# Designing a minibinder for an Onchocerca BACK domain-containing protein

The target is a BACK domain-containing protein from Onchocerca.

Target sequence: MKTMVLVELASQKTDALIQALIIVGSERSIFGGLMARQKIERIAAAKFQDIVQHKLFGSIPPIIFANIISRCDLHIEKEIDVVDAGIAWICQQEKSLISSALVFSRIRSAFLSRGDRNTIQERFKTLPNGEKARILIKYFIFNLN

Starting binder sequence: MSDPFDFVVFAVVLEIANGKFSDEEVYDEGKVIYEVLDEDTIIDIFRRYSRDPETFRKALEARRRLYRILRER

Folding the sequences together gives this model.
Amino acid sequence: MKTMVLVELASQKTDALIQALIIVGSERSIFGGLMARQKIERIAAAKFQDIVQHKLFGSIPPIIFANIISRCDLHIEKEIDVVDAGIAWICQQEKSLISSALVFSRIRSAFLSRGDRNTIQERFKTLPNGEKARILIKYFIFNLN
Amino acid sequence: MSDPFDFVVFAVVLEIANGKFSDEEVYDEGKVIYEVLDEDTIIDIFRRYSRDPETFRKALEARRRLYRILRER
């Protein structure tokens, strides 16, 4: 019952969508929550630019964000734009190294050019924690191939 | 082949083993690790990326610290 209201509000207002993404990541709505989570993630993928611009974007749980960007119906122009979204997500609220790696591991390397890989390395240097950026560059970028 | 996420998981575990993380940092990293990976997968990562027995033992020791901190919270 609450699940249907949550999905309906999330489809209508970005503030409600962000709150729904945070709620479904809390694990408390496990049974009907799985269906609600998938529906909310689909809505977020369709409205990806709206959620990236939201002041609470960085509060979206890592697994939920990873699920959104893994979707084949993600509404973006280029896969490299997902890297910029991930950086913005970290910049709004600093993340654990594992959370960052989880999100960036969902970037679909088949859609990246060789020039994109160099660009990703440079963009990782803008991350707020230099040691975490170094680890991601060292272990993540070199293993995209 | 290699999985970049698995490499970072292993690297973080080694940093924990080398005493680079506070208990709060270990909790923050560990809760995400166990959110997305089960115990068998974590041990398999340690086996795949440990180059020698000493490194594997360090990874297992770090896992015990990680498990203790997560259990206590």

Nothing here is measured in a laboratory: the structures are predicted, and each outcome is judged by a computed score for the interface.

1. What does V9I do to the starting design, our first reference? V9, in the binder's first helix, rests against target I98. The variant ranks worse and is dropped. Although larger, I9 only grazes I98, which suggests that the extra carbon fits poorly here.

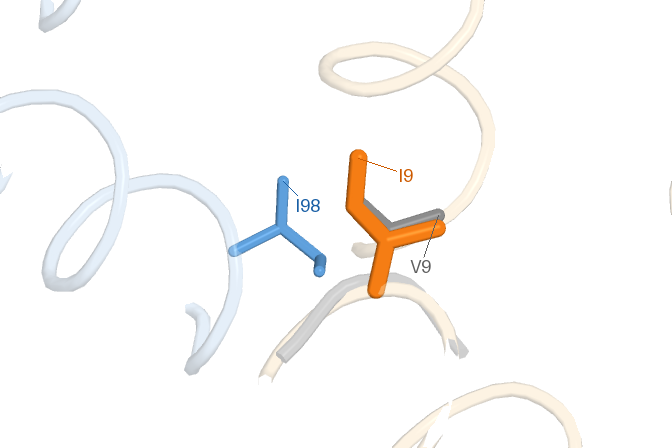
V9I beside target I98, with the old side chain in gray, the new one in orange and target residues in blue, as in all the close-ups. These views use one predicted model apiece and draw its polar contacts as dashes; the description keeps to bonds found in a majority of the models.

2. What about reversing a charge with D3R? D3, in the first helix, has no lasting contact with the target. The ranking is about the same, so the reference stays. R3 finds no steady partner either.

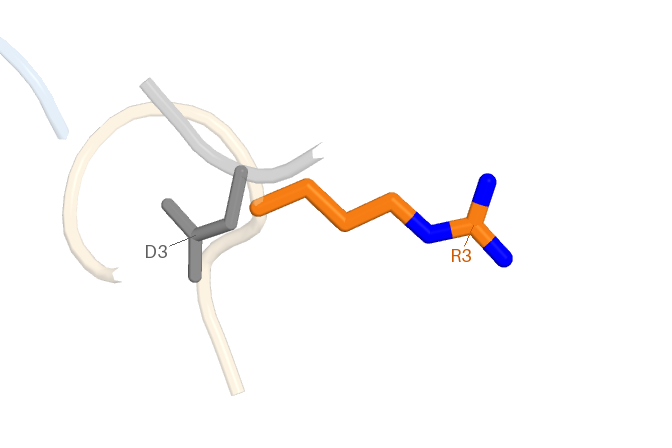
D3R, with no target residue near enough to draw.

3. How does P4A fare? The binder's proline lies against target F140 and N143. The score is essentially unchanged, and P4 is retained. A4 touches only N143; elsewhere, binder F7 loses N143, while binder E25 gains a salt bridge to target K132. These gains and losses may cancel out.

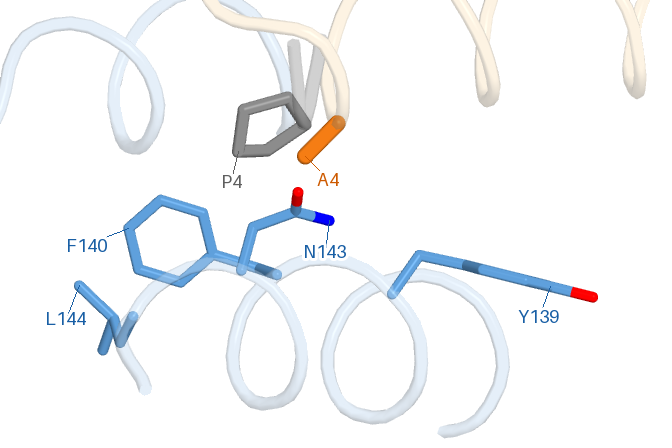
P4A with target Y139, F140, N143 and L144.

4. What follows from F5A? This phenylalanine in the first helix meets I98, A101 and L102 on a target helix. The modelled interface deteriorates sharply, and the variant is discarded. The binder can no longer be placed with confidence, probably because a methyl group cannot cover the hydrophobic patch that the ring does.

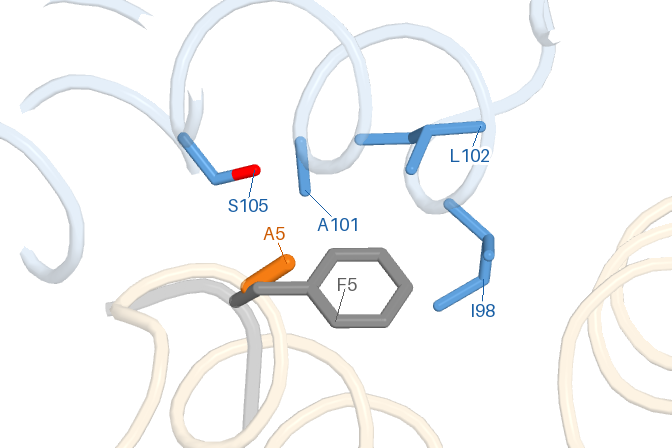
F5A with target I98, A101, L102 and S105.

5. What is the effect of E29K? E29, in the binder's second helix, touches target S96, L97 and I98 and hydrogen-bonds to the backbone of the last two. The variant ranks far worse and is rejected. No reliable pose emerges. Glutamate likely accepts bonds from exposed backbone NH groups at the start of the target helix, which lysine's side chain cannot do.

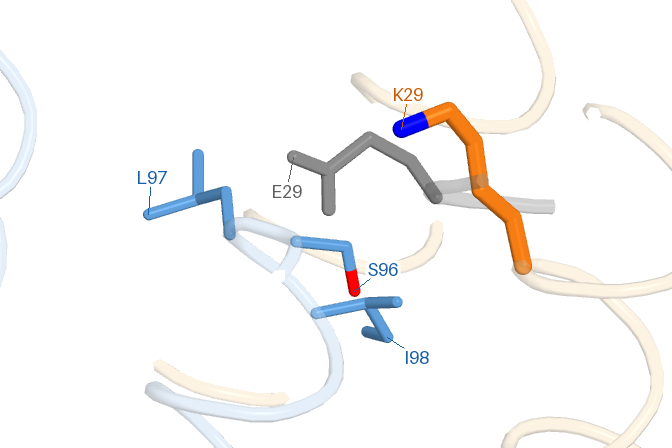
E29K with target S96, L97 and I98.

6. How does the first helix respond to F7Q? Its F7 sits against target Y139 and N143. The modelled interface improves, and this variant becomes the reference. Q7 keeps only the Y139 contact, so added packing is not the explanation. A polar amide may suit this spot better than a hydrophobic ring.

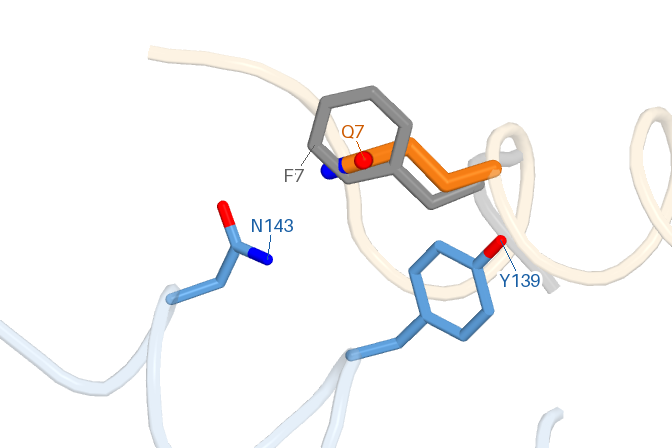
F7Q with target Y139 and N143.

7. And Q7D at the same position? The binder's glutamine leans on target Y139. Aspartate proves inferior by the score, so Q7 stays. D7 still touches Y139, and the cause may instead be its negative charge or shorter reach.

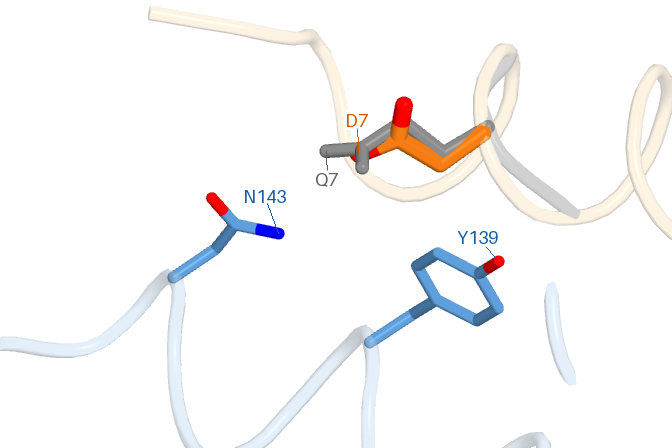
Q7D with target Y139 and N143.

8. What comes of I33V? I33, in the second helix, contacts target I98. The two designs rank about level, and the reference is kept. V33 still reaches I98, so the missing carbon appears to contribute little.

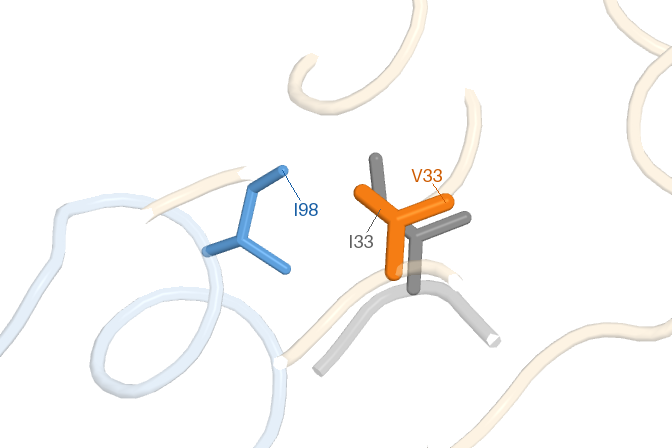
I33V with target I98.

9. How does F5V compare with the reference? The binder's ring covers target I98, A101 and L102. Valine ranks much worse and is not adopted. As with alanine, the predicted placement is unreliable. Being hydrophobic seems insufficient here without the ring's size or shape.

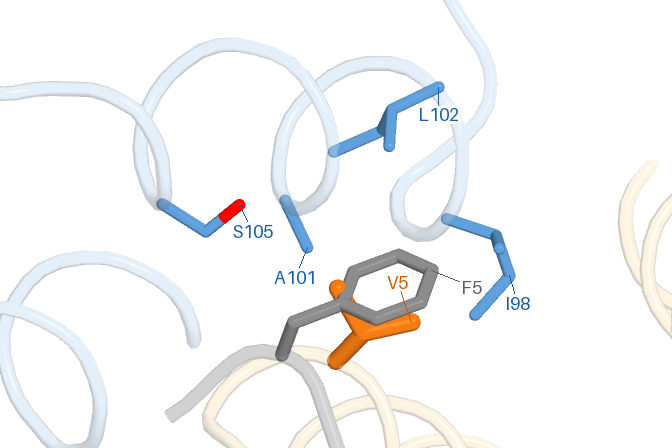
F5V with target I98, A101, L102 and S105.

10. What happens with S50I? S50 lies in a binder loop and makes no persistent target contact. The variant is inferior by the score and is set aside. I50 makes none either, so the contacts leave this unexplained; a bulky, branched residue might suit the loop poorly.

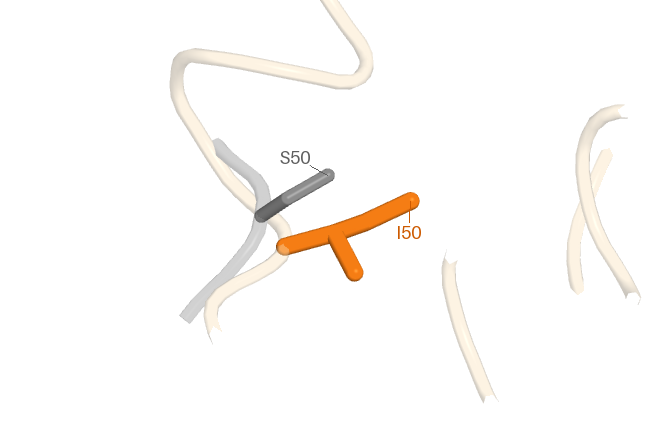
S50I, with no target residue close enough to show.

11. What does F5A do now that the reference carries Q7? Binder F5 still lies across target I98, A101 and L102. The modelled interface again deteriorates severely, and F5 remains. With no trustworthy pose in either background, the need for the ring seems to hold with either F7 or Q7.

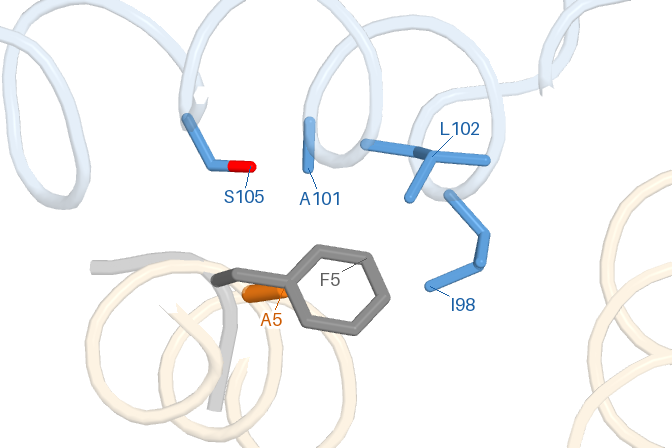
F5A with target I98, A101, L102 and S105.

12. And D3R in the Q7 background? Binder D3 still has no steady partner on the target. This time the variant ranks better and becomes the reference. R3 forms no lasting contact, and binder A11 loses touch with target Y139, so the contacts do not account for the gain. The effect of this substitution apparently depends on the surrounding sequence.

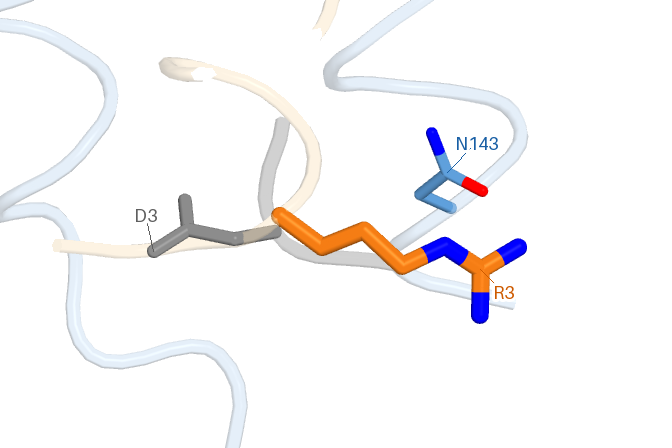
D3R with target N143.

13. Where does E35L lead? E35, in the second helix, just brushes target I63. The variant is far inferior by the score and is dropped. Its binding pose is uncertain, and so light a contact hardly explains the loss. The glutamate's charge or polarity may matter at this edge of the interface.

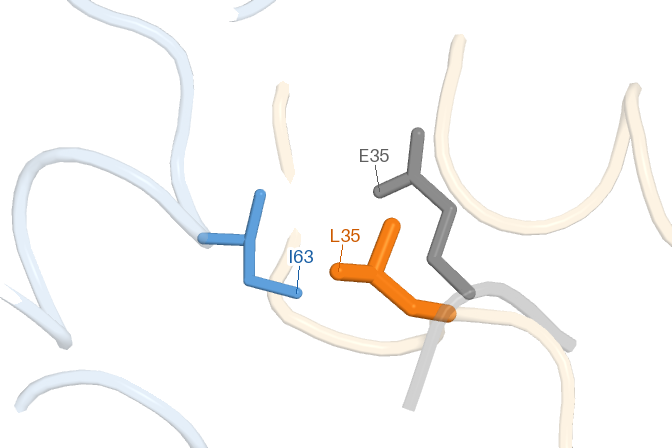
E35L with target I63, the variant laid onto the reference's pose.

14. What of V36K, one residue along? Binder V36 nestles against target I63 and L102. The ranking is much worse, so valine stays. The prediction settles on no dependable pose, plausibly because a long, charged side chain is costly to bury between two hydrophobic residues.

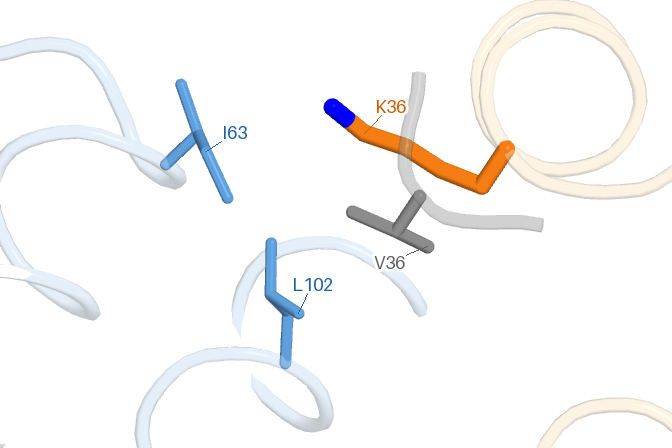
V36K with target I63 and L102.

15. What does V8A change? V8, in the first helix, contacts target L97, A101 and Y139. The modelled interface deteriorates greatly, and the substitution is rejected. A8 only skims I98 and A101, although binder A11 regains Y139. Valine probably fills a space between two target helices that alanine leaves partly empty.

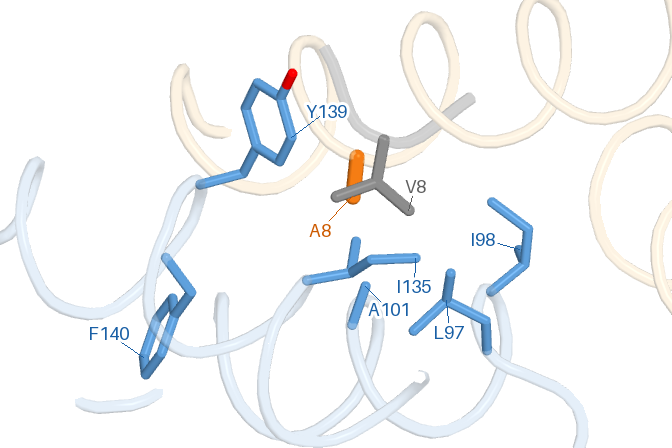
V8A with target L97, I98, A101, I135, Y139 and F140.

16. What is the result of M1S? The binder's first residue lies outside its helices, with no regular target contact. The variant is superior by the score and becomes the reference. S1 also stays clear of the target, but binder E35 now sits more fully against target I63. Any link between that distant change and the substitution is unclear.

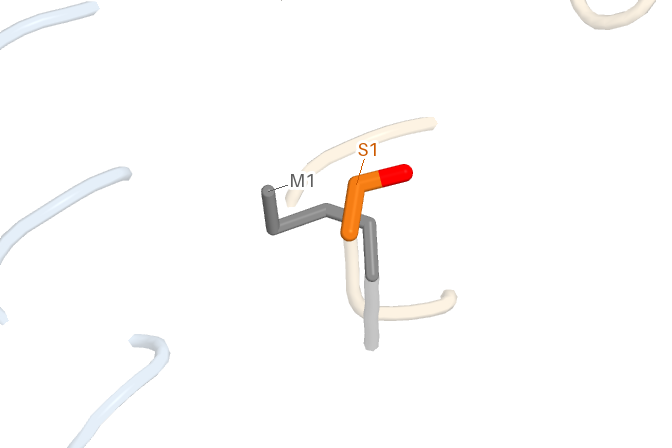
M1S, with no target residue within drawing range.

17. How does A11H turn out? In the current reference, A11 in the first helix has no consistent target contact. The modelled interface improves, making this the new reference. H11 lies against target I135, so its ring likely bridges a gap that alanine is too short to span.

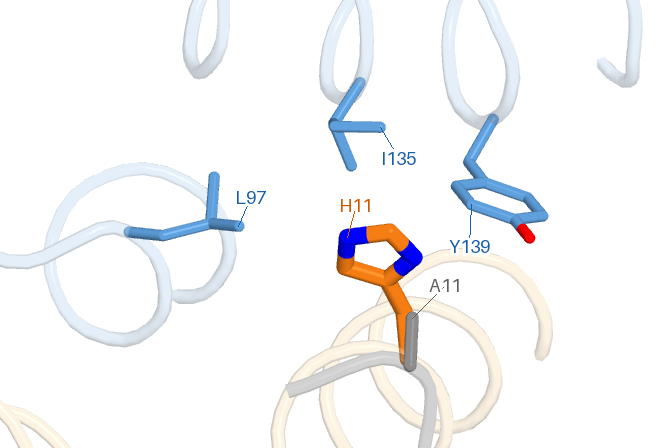
A11H with target L97, I135 and Y139.

18. What does E29R bring? Binder E29 still touches target S96, L97 and I98, with hydrogen bonds to the L97 and I98 backbone. The variant ranks far worse, and E29 is retained. R29 contacts S96 and I98 but makes neither bond. Binder V8 gains I98 and V32 gains L102, while V12 loses L97 and Q7 loses a hydrogen bond that the reference makes to N143. Together with E29K, this suggests that the site needs a hydrogen-bond acceptor and disfavors positive charge.

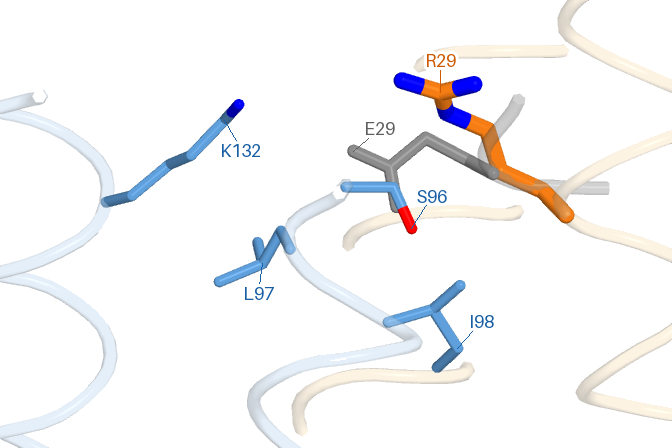
E29R with target S96, L97, I98 and K132.

The best design overall is variant 17, which carries M1S+D3R+F7Q+A11H. It ranks far better than the start, and its interface is predicted with confidence.

Final binder sequence: SSRPFDQVVFHVVLEIANGKFSDEEVYDEGKVIYEVLDEDTIIDIFRRYSRDPETFRKALEARRRLYRILRER

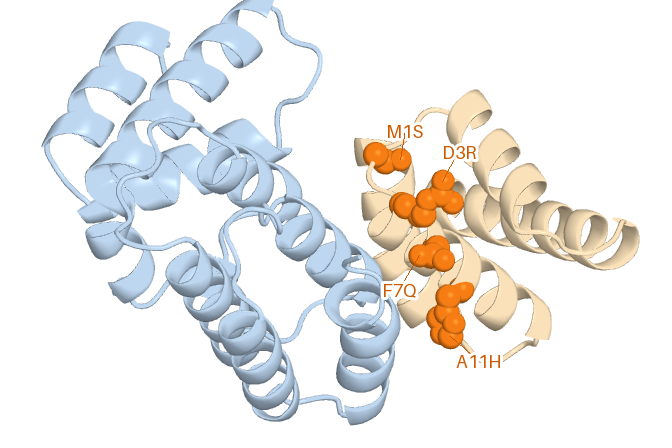
The whole final complex, with the target in pale blue, the binder in pale orange and the side chains that differ from the start as orange spheres.

What does this target want from a binder? The predictions favor close hydrophobic packing on target L97, I98, A101 and L102. Binder position 5 does best with its large aromatic ring, and position 8 with valine's bulk; shrinking either is very costly. V9, V12, V32 and I33 surround target I98, with valine preferred to isoleucine at 9 and either acceptable at 33. Position 36 favors a compact hydrophobic residue over lysine against target I63 and L102.

Among the polar residues, the predictions favor E29, bonded to the backbone of target L97 and I98, and strongly disfavor lysine or arginine there. Toward the edges, they prefer neutral glutamine at 7 beside target Y139 and N143, histidine at 11 against target I135, and glutamate over leucine at 35. Position 4 tolerates alanine. S1, R3 and keeping serine rather than isoleucine at 50 are also favored in this design, though no direct contact explains why.